The target is a carboxymuconolactone decarboxylase-like domain-containing protein from the Terrabacteria group.

Target sequence: MTDRTPADAIRDRYRTTLGTVPQGVEDRLQLAGHLGRLPTEEALAALRHIVLTDNPLGPRIQQLVHFGQLLALNHPTPARIHARGALHTGATFTDLIGVTETALITAGVPAYALGTEIVAELVAAERT

Starting antibody Fv, with heavy (H:) and light (L:) chains each numbered sequentially: VH: QITLKESGPTLVKPTQTLTLTCTVSGFSYHYPFDHWIRQPPGKALEWLGVIFGIGTTEYNAAFMSRLTITKDNSKNQVVLTMNNMDPVDTATYYCARGDPIIPFLLYWGQGTLVTVSS VL: DIQMTQSPSSLSASVGDRVTITCKASQDINNRLAWYQQKPGKAPKLLIYDATTRNTGVPDRFSGSGYGTDFTFTISSLQPEDIATYFCQQAYDYVWTFGQGTKLEIK

The predicted pose of the binder on its target:
């Protein structure tokens, strides 16, 4: 028997937008719950909800923007999460390659190489 | 081998709500694009809408006020709900599936004829 | 909205003829175009995607060409089993728009 907590509502929002709760988010929510700091996480979740669901770009374009930003920042783990999030919202592999090519102009070969690596991984997983 | 099959009523009265279910069998895609299409007798194909893996949708603007597409991943089912049916909505209804590699209608169901009449 | 205009709306040809059907998009859709065959009483079947790529199992007499706004579907040597209605479809703008169709008959 479990009561729903504020953290459960936050987990639901991540599942809705990303198809999963990333482990980093789960770890952060458990820590916040243990230390009595869930109000910060609730405020963040409310802000994310507005930005990700009320944004005039819609969820597909928002995820593609995220993917490109994370490539340029060279953050591989979050970039993979948001590439999958884009696919979950109807982006194609051609869209992901377009974002990756755009990142080449912005942030050079390291961002491009990361993007093509991620797309190749996801294409291979879909074909298995 | 992926297979799609439409099921639901074949006769609906004007003003009633149509509910059709597409059951998908075979291996699962990670990121399916699941579509509904209709074809009035002797006429062109009309795309109705699509639902993506996490449940986001896109609809044909001409139908979006009375059309809802939902999915139940536990049953591998994609459901079309269309309100306020009219005799002009008489058509064969198809479900179809694409994916992010081939984002076209790669797999089709056999279709189901829905007649709207008194 | 992107509109897809097929021509001709119908045509008759003899076995062995080269058949050409065109599809014009109201704006640039790159190569995001597919061709479908629908035999009477059957669901459509995807023949060509990304303007030029034959789907698995499609005979090589079927081909597609074009980029941007003008697309062509060709049957190099018409066979009796090719009697069908052929549709183009764009997928560029996340609204999957069909052309009106071309009914192909054998003389």
């Amino acid at each position: 028997m479990t009561d729903r907590t504020p953290a459960d509502a936050i987990r639901d929002r991540y599942r809705t937008t990303l198809g999963t709760v990333p482990q980093g988010v789960e770890d952060r929510l458990q820590l916040a719950g243990h230390l009595g700091r869930l109000p910060t996480e609730e405020a963040l979740a409310a802000l994310r909800h507005i930005v990700l669901t009320d944004n005039p770009l819609g969820p597909r374009i928002q995820q593609l923007v995220h993917f490109g930003q994370l490539l340029a920042l060279n953050h591989p783990t979050p970039a993979r999460i948001h590439a999958r999030g884009a696919l979950h919202t109807g982006a194609t592999f051609t869209d992901l390659i377009g974002v990756t090519e755009t990142a080449l102009i912005t942030a050079g070969v390291p961002a491009y190489a990361l993007g093509t690596e991620i797309v190749a991984e996801l294409v291979a997983a879909e074909r298995t | 081998q992926i297979t799609l099959k439409e099921s639901g009523p074949t006769l609906v009265k004007p003003t009633q709500t149509l509910t059709l279910t597409c059951t998908v069998s075979g291996f699962s895609y990670h990121y399916p694009f699941d579509h509904w299409i209709r074809q009035p007798p002797g006429k062109a194909l009309e795309w109705l809408g699509v639902i993506f893996g996490i449940g986001t949708t896109e609809y044909n603007a001409a139908f979006m006020s009375r059309l809802t597409i939902t999915k139940d991943n536990s049953k591998n089912q994609v459901v079309l709900t269309m309100n306020n049916m009219d005799p002009v909505d008489t058509a064969t209804y198809y479900c179809a599936r694409g994916d992010p590699i081939i984002p076209f209608l790669l797999y089709w169901g056999q279709g189901t004829l829905v007649t709207v009449s008194s | 909205d992107i509109q897809m205009t097929q021509s001709p709306s119908s045509l008759s040809a003899s076995v062995g003829d080269r058949v050409t059907i065109t599809c014009k998009a109201s704006q640039d859709i790159n190569n995001r175009l597919a061709w479908y065959q629908q035999k009477p009483g059957k669901a459509p079947k995807l023949l060509i995607y990304d303007a030029t790529t034959r789907n698995t199992g499609v005979p090589d007499r079927f081909s597609g060409s074009g980029y941007g706004t003008d697309f062509t579907f060709t049957i190099s040597s018409l066979q009796p089993e090719d009697i069908a209605t052929y549709f183009c479809q764009q997928a560029y703008d996340y609204v999957w728009t069909f052309g009106q169709g071309t009914k192909l008959e054998i003389k």

All structures and binding effects described here are computed predictions, not laboratory measurements.

What does the replacement H:p.Pro100Val do in CDR-H3?

Result: It is predicted to weaken binding greatly. The proline rests against target Leu87, Thr92 and Phe93, sharing a backbone hydrogen bond with Phe93. With valine, the complex cannot be modelled reliably, perhaps because proline's rigid ring holds the loop in shape.

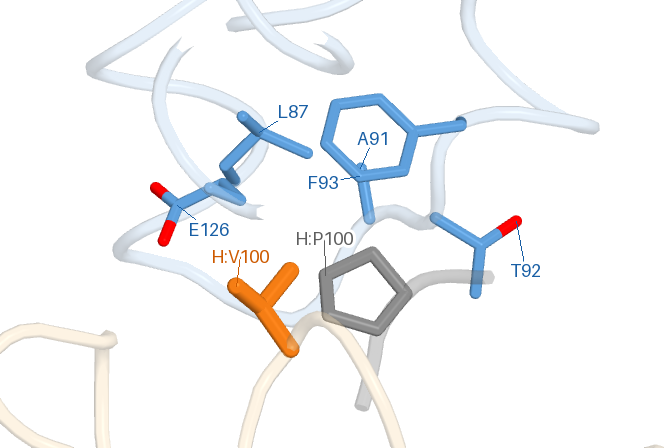
H:p.Pro100Val is shown with the old side chain gray, the new one orange, and target residues, including Leu87, Thr92 and Phe93, blue. Here and below, any dashes link polar atoms that lie close in one sampled model; some don't hold up in repeat predictions, and the text doesn't count them.

How does H:p.Phe33Asn fare in CDR-H1?

Result: This step is expected to reduce affinity sharply. Phenylalanine covers target Gly90 and Thr92, while the asparagine variant finds no dependable placement. A small polar amide probably cannot replace that nonpolar surface.

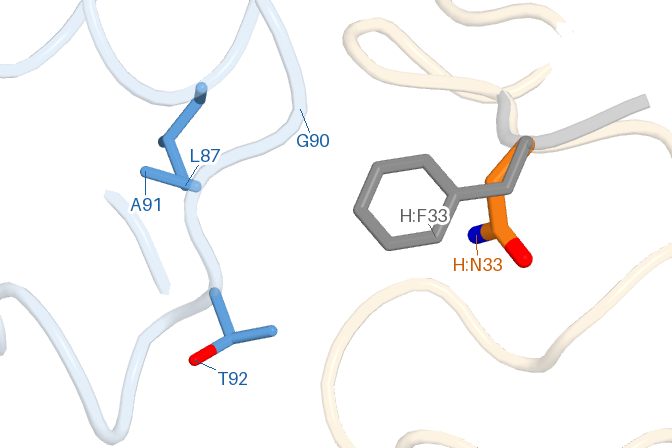
H:p.Phe33Asn appears beside target Leu87, Gly90, Ala91 and Thr92.

What about H:p.Ser28Asn, earlier in the same loop?

Result: Predicted binding is essentially unchanged. Neither side chain steadily touches the target, and a lost contact between H:Ile54 and target Thr16 has no evident cost. Serine stays.

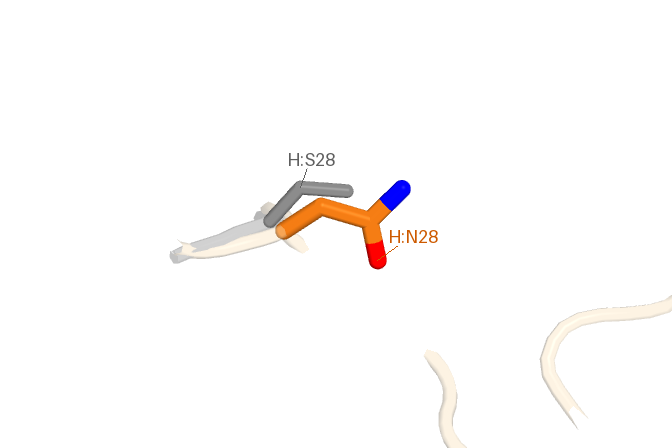
H:p.Ser28Asn is shown with no target residue near enough to draw.

What follows when H:p.Ile101Arg puts a positive charge in CDR-H3?

Result: It is expected to enhance affinity, and this variant becomes the parent sequence for the next step. Isoleucine touches target Phe93, Glu126 and Arg127, whereas arginine keeps only Phe93, and some contacts elsewhere disappear. The contacts do not explain the gain, though longer-range attraction to Glu126 may contribute.

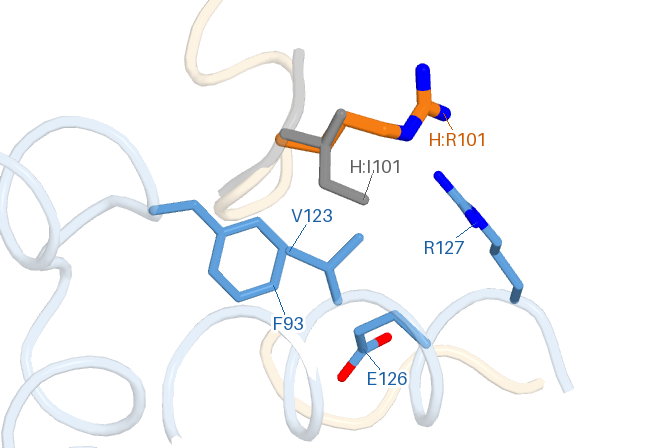
H:p.Ile101Arg appears with target Phe93, Val123, Glu126 and Arg127.

How does H:p.Ser28Asn behave in this new parent sequence?

Result: Expected affinity stays about level, and the replacement is left out. Position 28 again has no steady partner. H:Phe33 regains target Thr92 and L:Tyr94 regains a hydrogen bond to target Asp95, without apparent benefit.

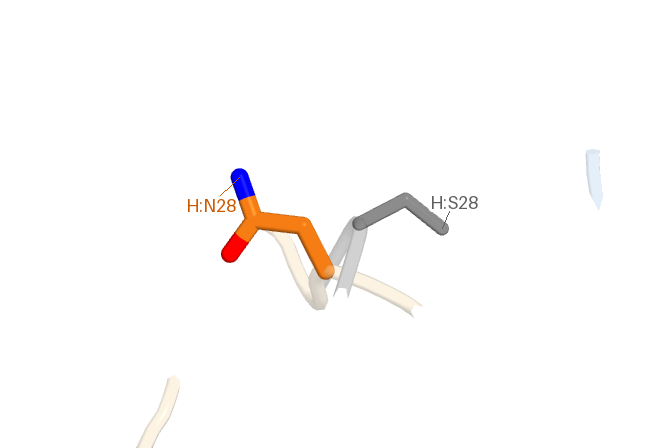
H:p.Ser28Asn is shown with no target residue within drawing range.

What happens when H:p.His30Asn and H:p.Tyr31Asp change CDR-H1 together?

Result: The pair is predicted to weaken binding severely. In the parent sequence, H:His30 hydrogen-bonds to target Glu126, and H:Tyr31 lies against target Leu87, His88 and Glu126. The variant has no trustworthy bound arrangement. Losing the rings or bringing a negative charge near Glu126 could be responsible, but neither replacement is tested alone.

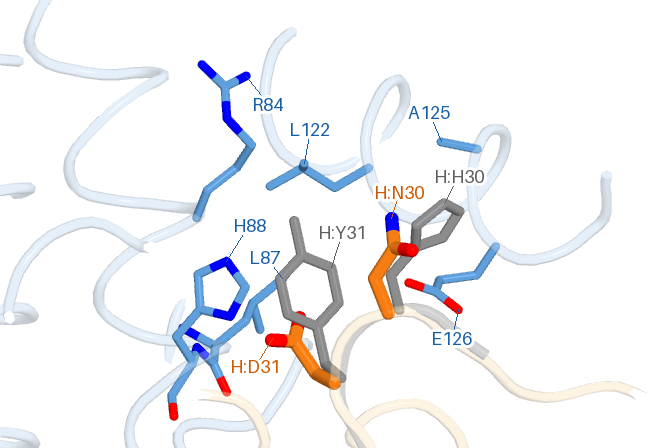
H:p.His30Asn and H:p.Tyr31Asp are overlaid on the earlier design's pose, near target Leu87, His88 and Glu126.

What does a flexible side chain do in CDR-H1, with H:p.Phe33Met?

Result: Binding is predicted to stay much the same, so phenylalanine remains. Methionine keeps the contact with target Gly90. Set beside the asparagine outcome, this suggests that the site needs hydrophobic bulk, which need not be aromatic.

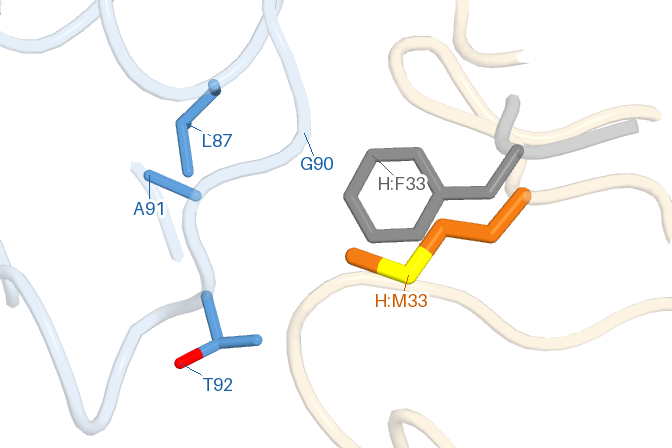
H:p.Phe33Met is drawn with target Leu87, Gly90, Ala91 and Thr92.

What comes of removing a CDR-H3 charge through H:p.Asp99Thr?

Result: This replacement is predicted to strengthen binding and joins the parent sequence. Aspartate has no steady contact going into this step, though it lies near target Glu126 in the starting design. Threonine only grazes Glu126, so relief of charge repulsion is a plausible reason. CDR-H1 also engages further: H:Ser28 and H:His30 gain backbone hydrogen bonds with target Thr128 and Glu126, respectively, and H:Tyr29 meets target Arg127.

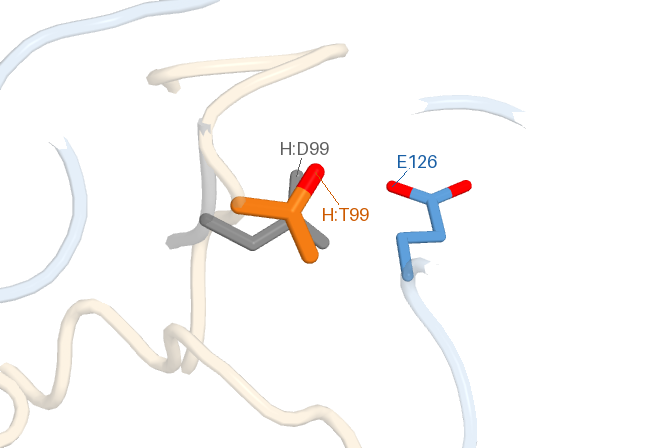
H:p.Asp99Thr is shown next to target Glu126.

What if H:p.Ser28Asn is combined with H:p.Gly53Ser in CDR-H2?

Result: Together they are expected to enhance affinity, and both are carried forward. Position 28 keeps its backbone bond to target Thr128. Glycine 53 bonds to target His88 only backbone to backbone, whereas serine, with its added hydroxyl, bonds to both the backbone and side chain of His88. Serine seems the likelier contributor, but this step does not isolate it.

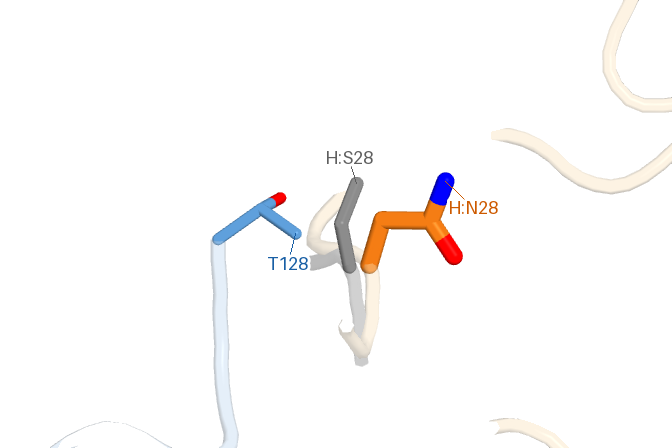
H:p.Ser28Asn appears alongside target Thr128.

How does H:p.Tyr31Thr fare together with L:p.Tyr94Phe in CDR-L3?

Result: The combination is expected to reduce affinity. The shorter threonine retains target Leu87 and His88 but loses Arg84. Phenylalanine, lacking tyrosine's hydroxyl, gives up hydrogen bonds to target Gly90 and Asp95, along with packing against Arg60 and Gly90. The salt bridge from H:Glu58 to target Arg60 also goes. This step alone cannot say which loss matters.

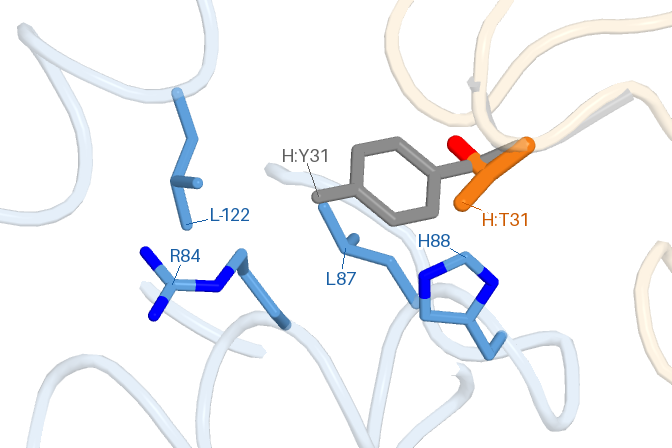
H:p.Tyr31Thr is drawn with target Arg84, Leu87, His88 and Leu122.

And if L:p.Tyr94Phe is paired with L:p.Arg32Lys in CDR-L1?

Result: Predicted affinity holds roughly steady, and neither replacement is kept. Arginine brushes target Thr92 and Thr94, and lysine only Thr94. The L:Tyr94 contacts and the H:Glu58 salt bridge vanish again, so they appear dispensable. That points to H:p.Tyr31Thr as the likelier cause of the preceding decline.

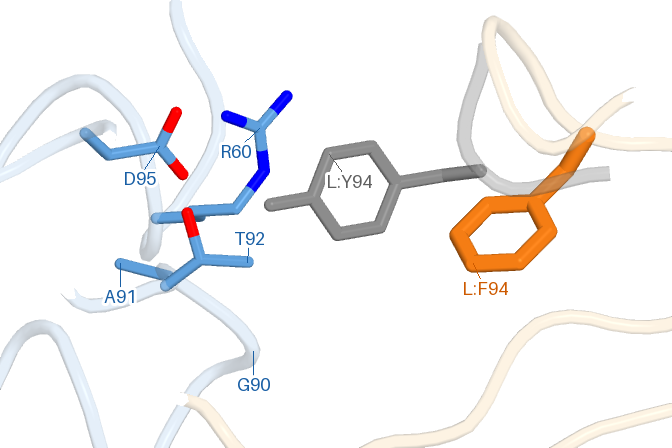
L:p.Tyr94Phe is shown near target Arg60, Gly90 and Asp95.

What does a larger side chain do in CDR-H2, with H:p.Ser53Leu?

Result: It is predicted to weaken binding substantially. Leucine leans on target His88 and has a backbone bond to it, but loses the hydrogen bond to its side chain. H:Tyr31 also parts from target Arg84, and new hydrogen bonds elsewhere do not compensate. The site seems to suit a small polar residue.

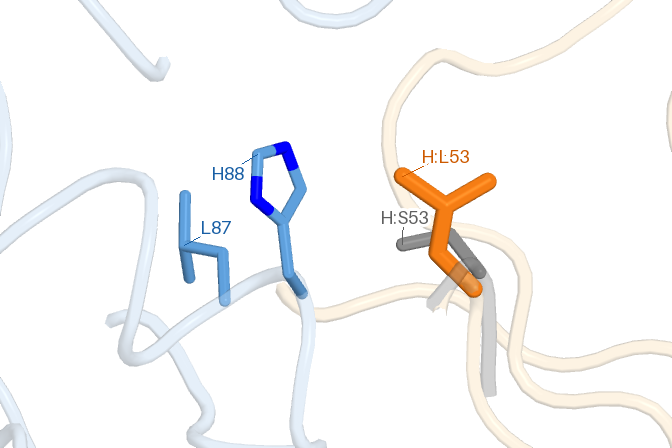
H:p.Ser53Leu appears beside target Leu87 and His88.

What about the neighbouring position, with H:p.Phe52Ser?

Result: This step is expected to reduce affinity. Phenylalanine spans target Thr89 and Gly90. Serine keeps Thr89 and hydrogen-bonds to the His88 backbone, but leaves Gly90, while contacts elsewhere with target Arg60 and Thr92 lapse. The ring's broad surface is apparently worth more than the new bond.

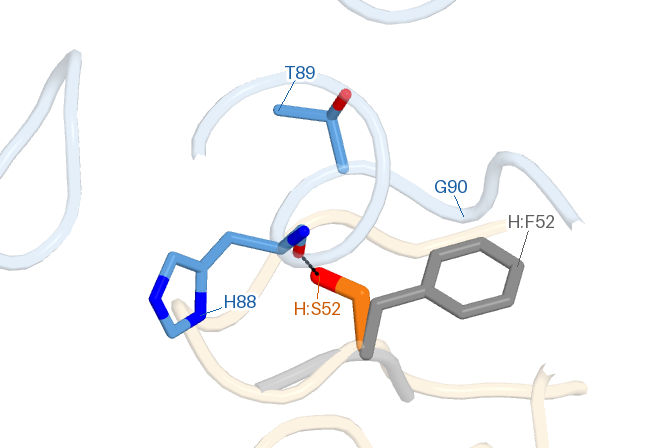
H:p.Phe52Ser is drawn with target His88, Thr89 and Gly90.

How does CDR-H3 respond to the aromatic replacement H:p.Pro100Tyr?

Result: Binding is predicted to weaken drastically. Proline's fit against target Leu87, Thr92 and Phe93 gives way to a complex too uncertain to interpret. Since valine and tyrosine both fare badly, proline's compact shape and constrained backbone probably matter.

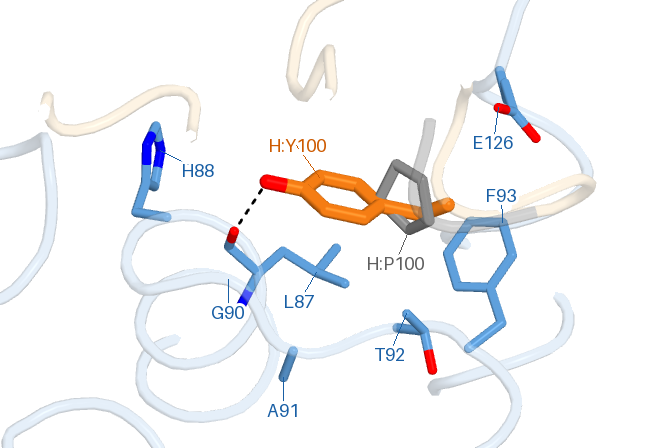
H:p.Pro100Tyr is shown among target residues including Leu87, Thr92 and Phe93.

What does L:p.Tyr94Arg do by adding a positive charge to CDR-L3?

Result: Expected affinity is about unchanged, and tyrosine stays. Arginine loses the contacts with target Arg60, Gly90 and Asp95 and forms no steady ones of its own, again suggesting that this position contributes little.

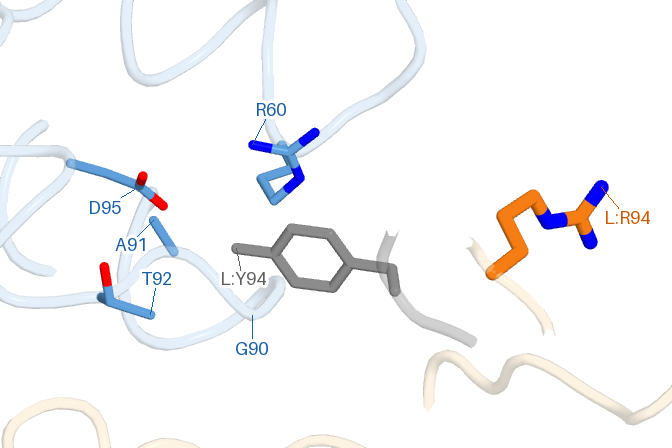
L:p.Tyr94Arg appears near target Arg60, Gly90 and Asp95.

The best design overall carries H:p.Ser28Asn, H:p.Gly53Ser, H:p.Asp99Thr and H:p.Ile101Arg. Together they are predicted to strengthen binding greatly over the start, with a confidently modelled interface.

Final sequence: VH: QITLKESGPTLVKPTQTLTLTCTVSGFNYHYPFDHWIRQPPGKALEWLGVIFSIGTTEYNAAFMSRLTITKDNSKNQVVLTMNNMDPVDTATYYCARGTPRIPFLLYWGQGTLVTVSS VL: DIQMTQSPSSLSASVGDRVTITCKASQDINNRLAWYQQKPGKAPKLLIYDATTRNTGVPDRFSGSGYGTDFTFTISSLQPEDIATYFCQQAYDYVWTFGQGTKLEIK

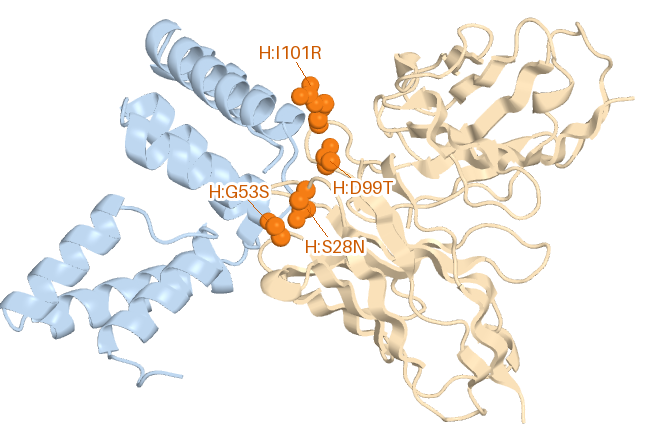
The whole final complex shows the target pale blue and the binder pale orange, with side chains that differ from the start as orange spheres.

What, then, does this target want from a binder? The predictions favor a heavy chain that fits closely along target Leu87 to Phe93. That means proline at H:100, hydrophobic bulk at H:33, phenylalanine at H:52 and probably tyrosine at H:31. A small hydrogen-bonding residue at H:53 suits target His88, which the untested H:Ile54 also contacts.

At the target's C-terminal end, they favor CDR-H1 backbone bonds to Glu126 and Thr128, a neutral residue at H:99, and arginine at H:101, which forms a salt bridge with Glu126 in the final model. The side chains at H:28 and L:94 appear more forgiving. The changes to avoid are replacing H:Pro100, putting small polar residues at H:33 or H:52, adding bulk at H:53 and, probably, placing negative charge near target Glu126.